The starting design is a 71-residue minibinder directed at a putative PIN-family toxin from a toxin-antitoxin system of unclassified Candidatus Saccharibacteria.

Starting design: QASLSASDAFKILYNYLFGDKDDDDDDDDDFEDDEEDDEEEDPEERQWYARRLMIFIDDYDDFLAFLKDIR

Target: MANKSAKKLGTSQRKQWLEILAQGAIKSEAGNYRVLIDTNVWFSGILYGGKPEAVIRFCKQNYHIINSRYLIDELLSLLREHKTPYKWRNALEKLLNRMCVLVESSSLPEISRDPKDDPVIATAMAGSCNYIITGDEDLLILQNYKGISIISVADFLNLAPVKKYSKQ

A model of the two together, with the target as the first chain:
């Protein structure tokens, strides 16, 4: 969804970009939280921003984001159906491979509604995740699966201590 | 030390994404993708796509490493 007021990077916008790039988000190893961000959250955050983008940025800076080839391919397929440019998807794939910890889940036949066969659950289990962040009601209804907390974007942001709990 | 201009680095990304057909692909508009890509690739849309990628890059070193990864 192109911004009409930004036909090209103006001097002020370029300066903002340069400040963001120069400041950099330092990836933190503190906490050791391992999180899985569901495909719909990636899709929304990448294309539309908002709270899904905030989750992605927070997790990138503070936690280990777990992913798998299957889930990355699912996201790229959705973006292709959304008519995004090919080279852009290729670049995004390389970014995802760099920013995520890829786990090899056992190849699961997706022939069952058993939670252990769900690719999101399987990936989170293989990565020993603390959280699955999702908007999928079928996953959210589980609330917890074998020690993994399944939580909405909004509720996860309420847990993020830096912005919500910086008060005395 | 490495005083690579951020504007030059961004131009490298921009050119990779949109700048060149001979670098882009050799199959030239096979699936009518070029028809829709032409329409999606106006200057505002191109910059928007580039900015969406930048939100996931940590710093200049990460950006430069990423640029080496993309052809």
């Amino acid at each position: 969804m192109a911004n009409k007021s930004a036909k090209k990077l103006g001097t002020s916008q370029r300066k903002q970009w340069l400040e963001i790039l120069a400041q950099g988000a330092i990836k933190s190893e503190a906490g050791n939280y391992r999180v899985l961000i569901d495909t719909n959250v990636w899709f929304s955050g990448i294309l539309y921003g908002g709270k899904p983008e905030a989750v992605i940025r927070f997790c990138k800076q503070n936690y280990h984001i777990i992913n798998s080839r299957y889930l990355i391919d699912e996201l790229l397929s959705l973006l292709r159906e959304h008519k995004t440019p090919y080279k852009w998807r290729n670049a995004l794939e390389k970014l995802l491979n760099r920013m995520c910890v890829l786990v090899e889940s056992s190849s699961l036949p997706e022939i069952s509604r058993d939670p252990k066969d769900d690719p999101v659950i399987a990936t989170a289990m293989a990565g020993s995740c603390n959280y699955i962040i999702t908007g999928d009601e079928d996953l959210l209804i589980l609330q917890n699966y074998k020690g993994i907390s399944i939580i909405s974007v909004a509720d996860f942001l309420n847990l993020a201590p830096v912005k919500k709990y910086s008060k005395q | 030390q490495a005083s690579l201009s951020a504007s030059d680095a961004f131009k490298i990304l921009y050119n990779y994404l949109f700048g060149d057909k001979d670098d882009d692909d050799d199959d030239d508009d096979d699936f009518e993708d070029d028809e829709e890509d032409d329409e999606e690739e106006d200057p505002e849309e191109r910059q928007w796509y580039a900015r969406r990628l930048m939100i996931f890059i940590d710093d200049y070193d990460d950006f430069l490493a990423f640029l080496k990864d993309i052809r």

All structures and binding effects described here are computed, not measured.

The binder engages through three helices. On helix 1, Tyr16, Leu17 and Phe18 cover the target surface around Pro85 and Trp88. On helix 2, Tyr49 and Leu53 also meet target Trp88, Arg52 pairs with target Glu53, and Phe56 occupies a hydrophobic patch. Helix 3 sets Phe66 and Ile70 against target Ala91, and Asp62 and Asp69 against target Arg98. Below, residues belong to the binder unless assigned to the target.

## Round 1: E44W + D58I

Glu44 has no stable target contact, while Asp58, in the loop after helix 2, forms a salt bridge with target Lys60. The pair is predicted to be neutral. Ile58 rests against target Lys60 and Gln61, so packing may offset the lost charge pairing. Trp44 finds no partner.

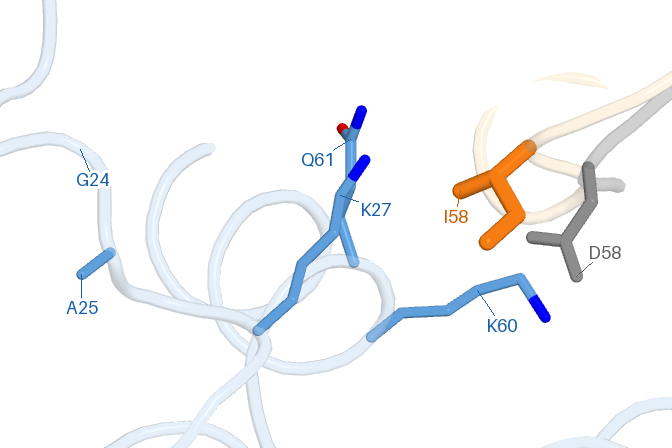
D58I is shown near target Lys60 and Gln61, with the old side chain gray, the new one orange and target residues blue. The close-ups each come from a single predicted structure, whose polar contacts are dashed; only those that persist from model to model count as bonds in the text.

## Round 2: Y49V + M54Q + I70Y

Tyr49 lies against target Thr84, Pro85 and Trp88, and Ile70 against target Ala91 and Lys94; Met54 is unengaged. The predicted effect is strongly deleterious. No reliable pose emerges, so lost packing at either site is only a possible cause.

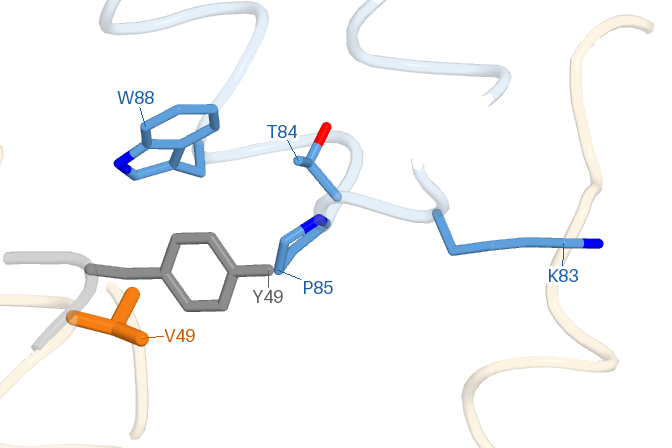
Y49V is overlaid on the parent's pose beside target Thr84, Pro85 and Trp88.

## Round 3: Y49T + D58I + Y60M

This round replaces Tyr49 beside target Trp88, Asp58 opposite target Lys60, and the noncontacting Tyr60. It is predicted to be deleterious. Thr49 keeps the packing and backbone hydrogen bond with target Trp88 but loses target Thr84 and Pro85. Since D58I was tolerated in round 1, the short, polar threonine is a likelier cause.

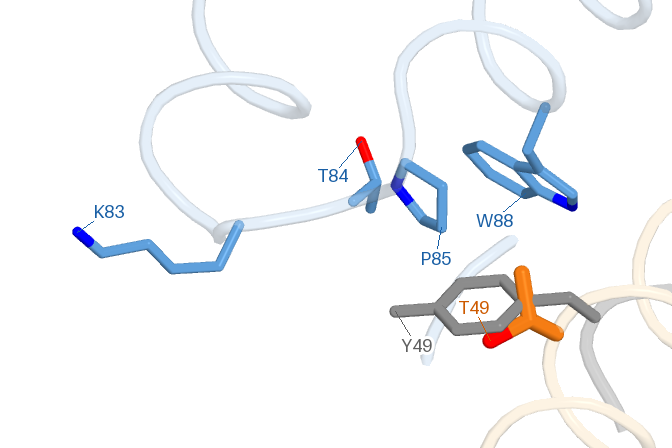
Y49T appears with target Thr84, Pro85 and Trp88.

## Round 4: E45R + R51P + F56A

Of these helix 2 residues, only Phe56 steadily touches the target, at Ile46, Ile56 and Met99. The prediction is strongly deleterious. In a shifted pose, Ala56 meets target Leu95 and Leu96, and Arg45 hydrogen bonds to the target Lys83 backbone. Alanine probably underfills the hydrophobic patch, and proline may distort the helix.

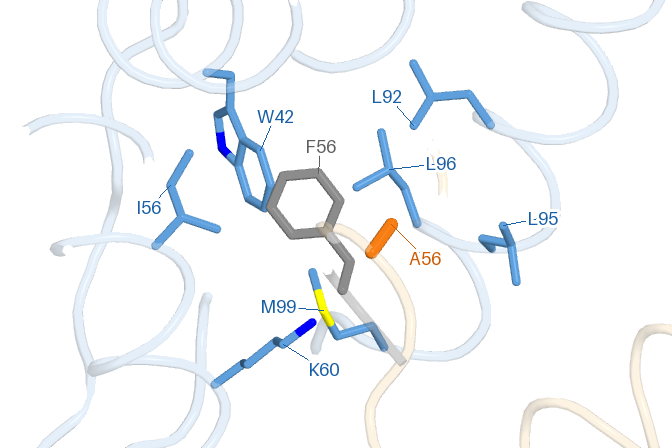
F56A is shown among target Ile56, Leu95, Leu96 and Met99.

## Round 5: D23N + E40D

Both positions lie in the long acidic loop, where Asp23 grazes target Lys87 and Glu40 is free. These changes are predicted to be neutral. Neither new residue holds a contact, suggesting that these positions contribute little.

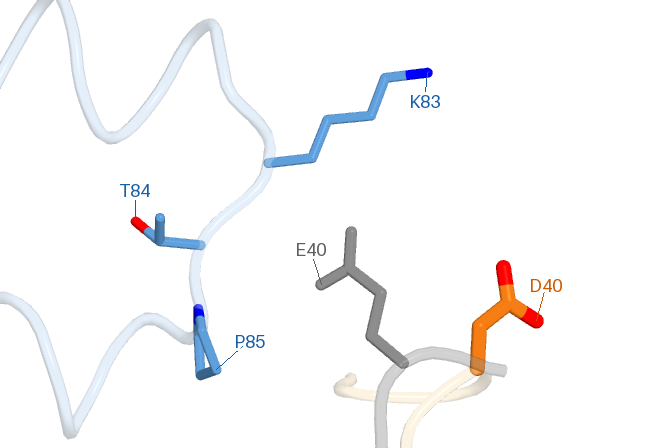
E40D is drawn with target Lys83, Thr84 and Pro85.

## Round 6: Y16L + L17F + R51F

Tyr16 leans on target Lys87 and hydrogen bonds to target Asn90, Leu17 touches target Trp88, and Arg51 has no partner. Together the changes are predicted to be strongly deleterious. Phe17 reaches target Trp88 and Ala91, but Leu16 only brushes target Lys87. Losing the tyrosine's contacts may outweigh the new packing.

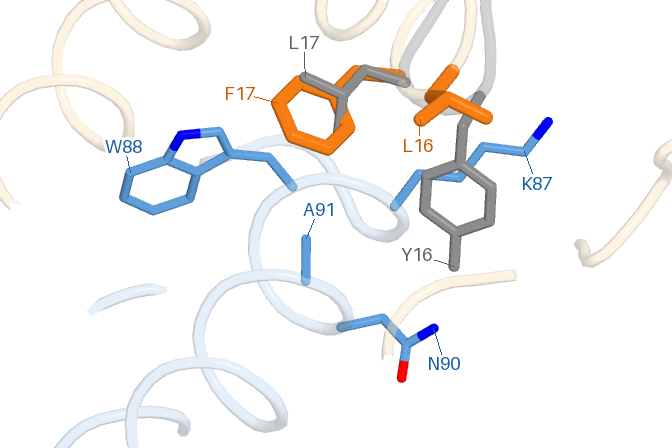
Y16L and L17F appear near target Lys87, Trp88, Asn90 and Ala91.

## Round 7: L17F + F66Q

Leu17 sits on target Trp88, and Phe66 spans target Ala91, Leu95 and Arg98. A strongly deleterious effect is predicted. Neither replacement keeps a stable contact, and Asp62 loses its salt bridge to target Arg98. Polar glutamine probably suits this largely nonpolar surface poorly, though the bulkier Phe17 may contribute.

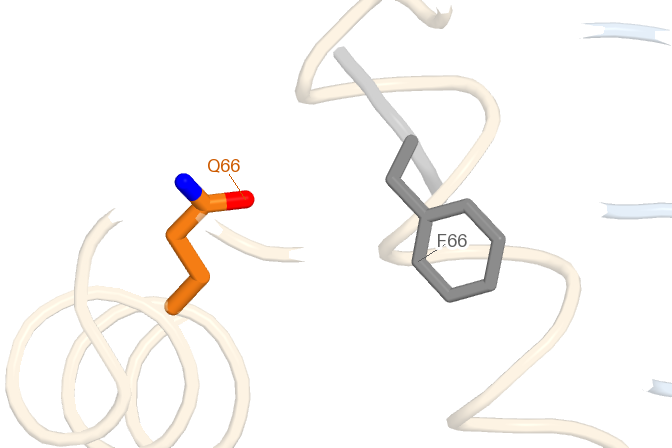
F66Q is shown with the parent overlaid on the new pose and no target residue within drawing range.

## Round 8: L17Q + R52T

Leu17 contacts target Trp88, while Arg52 pairs with target Glu53 and hydrogen bonds to the target backbone at Gly45 and Ile46. Replacing both is predicted to be deleterious. The binder adopts a different pose, with Gln17 disengaged and Thr52 hydrogen bonded to target Trp88. Threonine lacks the reach and charge that likely help arginine position helix 2.

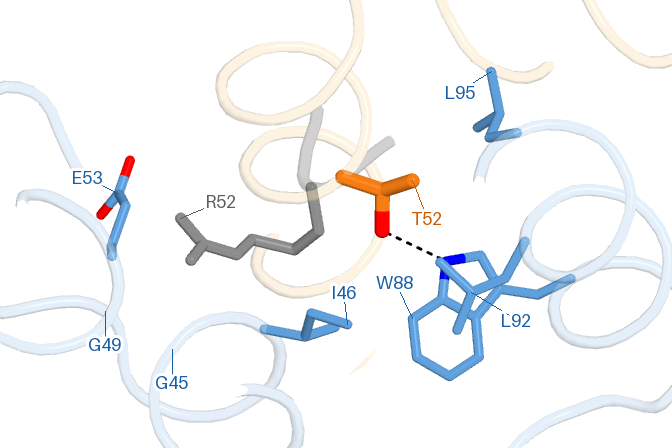
R52T is drawn with target Gly45, Ile46, Glu53 and Trp88.

## Round 9: F18Y + R51K + F63L

Phe18 rests on target Pro85; Arg51 and Phe63 make no lasting contact. The predicted outcome is neutral. Tyr18 only skims the proline and the other two remain unengaged, suggesting some tolerance at this edge.

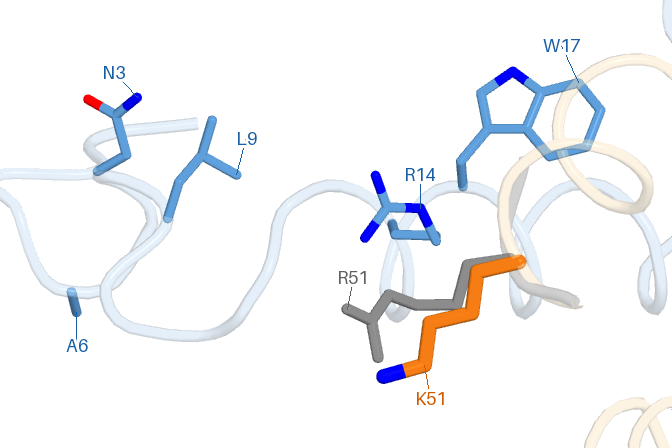
R51K appears with target Leu9, Arg14 and Trp17.

## Round 10: A50K + F56E

Ala50 has no steady partner, whereas Phe56 covers target Ile46, Ile56 and Met99. This pair is predicted to be strongly deleterious. The binder cannot be placed with confidence, plausibly because burying a carboxylate among hydrophobic side chains is costly, although A50K is not tested alone.

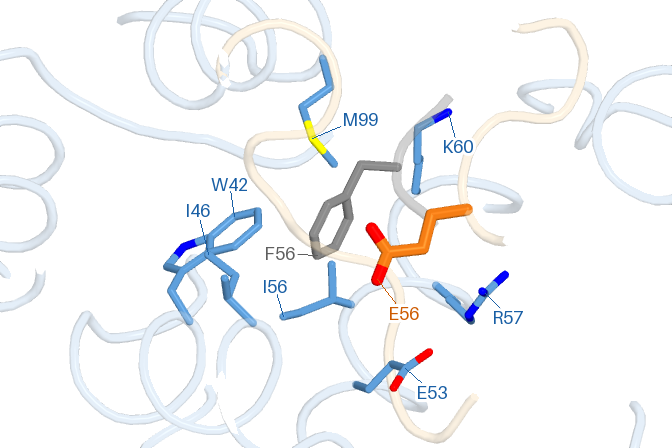
F56E is overlaid on the parent's pose near target Ile46, Ile56 and Met99.

## Round 11: Y16N + Y49N + A50W

Tyr16 engages target Lys87 and Asn90, Tyr49 covers target Thr84, Pro85 and Trp88, and Ala50 is free. The combination is predicted to be strongly deleterious. Asn16 disengages and Asn49 retains only target Trp88. Trp50 meets target Lys87, Trp88 and Ala91, while Leu17 loses its contact. The added ring apparently cannot replace both tyrosines.

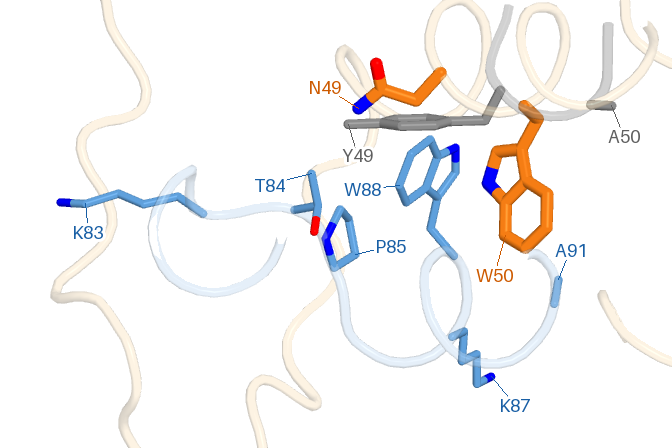
Y49N and A50W are shown with target Pro85, Lys87, Trp88 and Ala91.

## Round 12: L17A + E45Y + F66Y

Leu17 meets target Trp88, Glu45 is unengaged, and Phe66 covers target Ala91, Leu95 and Arg98. Here the prediction is deleterious. Ala17 still touches the tryptophan and Tyr45 gains target Pro85, but Tyr66 keeps only target Arg98. Its hydroxyl may fit poorly against the nonpolar residues.

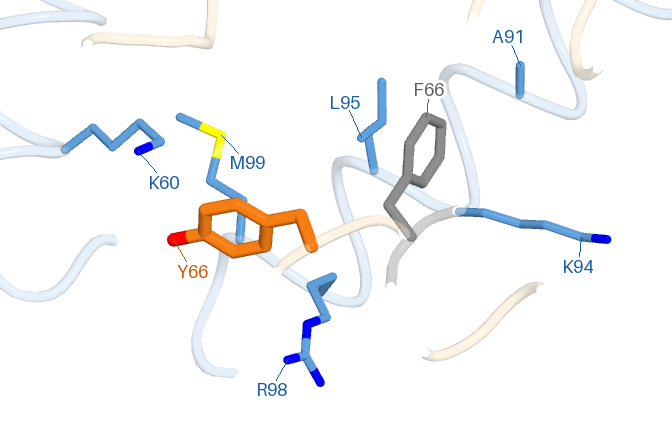
F66Y appears beside target Ala91, Leu95 and Arg98.

## Round 13: F18M + R51K + M54R

Phe18 touches target Pro85, while Arg51 and Met54 lack stable contacts. The set is predicted to be deleterious. The pose shifts, yet Met18 retains the proline and the others remain free, so the contacts do not explain the result.

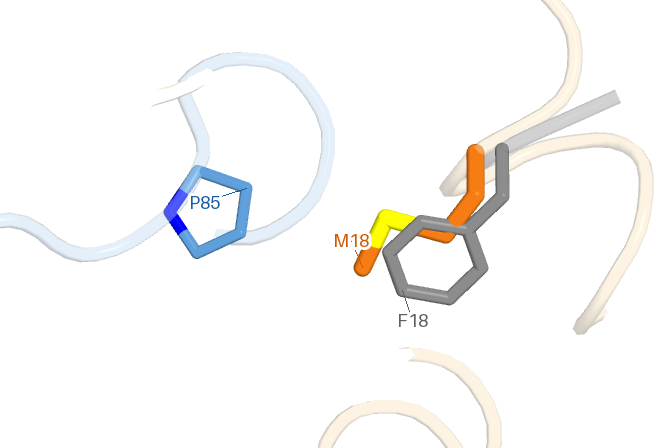
F18M is shown beside target Pro85.

## Round 14: D30E + Y49L

Asp30 is an unengaged loop residue; Tyr49 lies across target Thr84, Pro85 and Trp88. The pair is predicted to be beneficial, and this variant becomes the parent. Glu30 stays free, while Leu49 keeps target Pro85 and Trp88, including the backbone hydrogen bond. As the pose shifts, Tyr16 trades its hydrogen bond with target Asn90 for a backbone one with target Lys87. Leucine may fit better than tyrosine while offering more nonpolar reach than valine, threonine or asparagine, though its effect is not isolated.

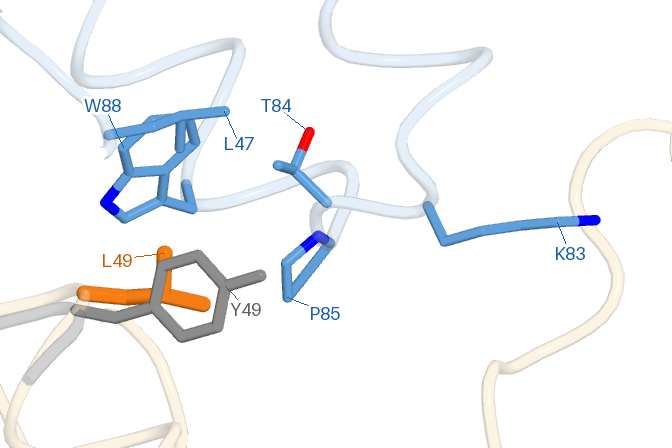
Y49L is drawn with target Thr84, Pro85 and Trp88.

## Round 15: L17Q + A50N + R52G

In the new parent, Leu17 contacts target Trp88, Ala50 grazes it, and Arg52 holds target Gly45, Ile46 and Glu53. The predicted effect is strongly deleterious. All three replacements make only glancing contact. Loss of the arginine's polar network is a likely cause, perhaps compounded by lost Leu17 packing and glycine's low helix propensity.

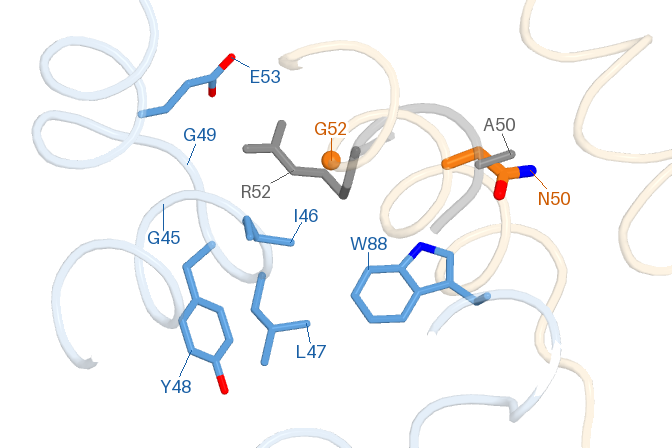
R52G and A50N appear with target Gly45, Ile46, Glu53 and Trp88.

## Round 16: W48Y + D62E + A65E

Trp48 hydrogen bonds to the target Leu47 backbone, Asp62 pairs with target Lys60 and Arg98, and Ala65 brushes that arginine. Predicted to be beneficial, all three changes pass into the parent. Tyr48 keeps the hydrogen bond and adds packing against target Leu47. Glu62 pairs with target Lys60, while Glu65 engages target Arg98 through a salt bridge, packing and a backbone hydrogen bond. Dividing these basic residues between two glutamates may help, as may the tyrosine's fit.

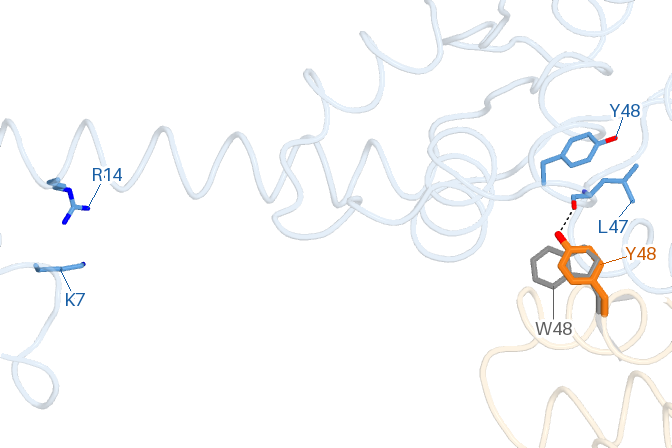
W48Y is shown near target Leu47 and target Tyr48.

## Round 17: D23Y + D34S + D69E

Loop residues Asp23 and Asp34 are free, while Asp69 lies against target Lys94 and pairs with target Arg98. A deleterious effect is predicted. Glu69 keeps the salt bridge but packs against the arginine instead of the lysine, and the loop positions stay unengaged. That exchange, or reduced negative charge facing a basic surface, may be responsible.

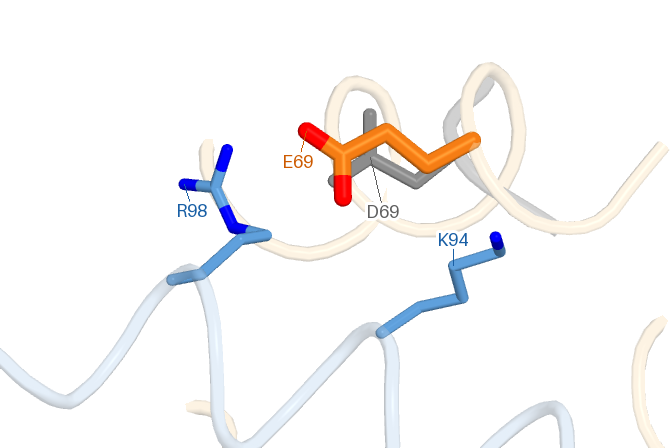
D69E appears with target Lys94 and Arg98.

## Final design

The best design comes from round 16 and carries D30E + W48Y + Y49L + D62E + A65E. It is predicted to bind far better than the start, and its interface is modelled with confidence.

Final sequence: QASLSASDAFKILYNYLFGDKDDDDDDDDEFEDDEEDDEEEDPEERQYLARRLMIFIDDYDEFLEFLKDIR

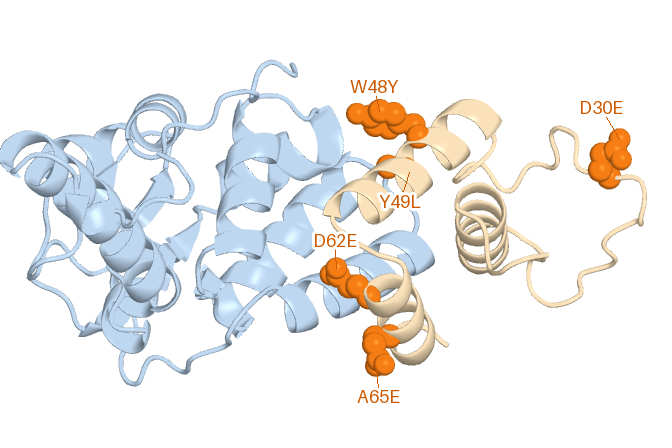
The final complex shows the target in pale blue, the binder in pale orange and side chains that differ from the start as orange spheres.

The predictions favor a hydrophobic center: Phe56 on target Ile46, Ile56 and Met99, leucines 17, 49 and 53 around target Trp88, and Phe66 and Ile70 along the target helix bearing Ala91. Around it, they favor Tyr48 at target Leu47, Arg52 for target Glu53 and the nearby backbone, and acidic residues at 58, 62, 65 and 69 facing target Lys60 and Arg98, although 58 also tolerates isoleucine.

Because changes come in groups, individual liabilities remain inferences. The predictions disfavor small or charged residues at 56, polar groups at 66, valine or short polar residues at 49, and replacement of Tyr16, Leu17 or Arg52.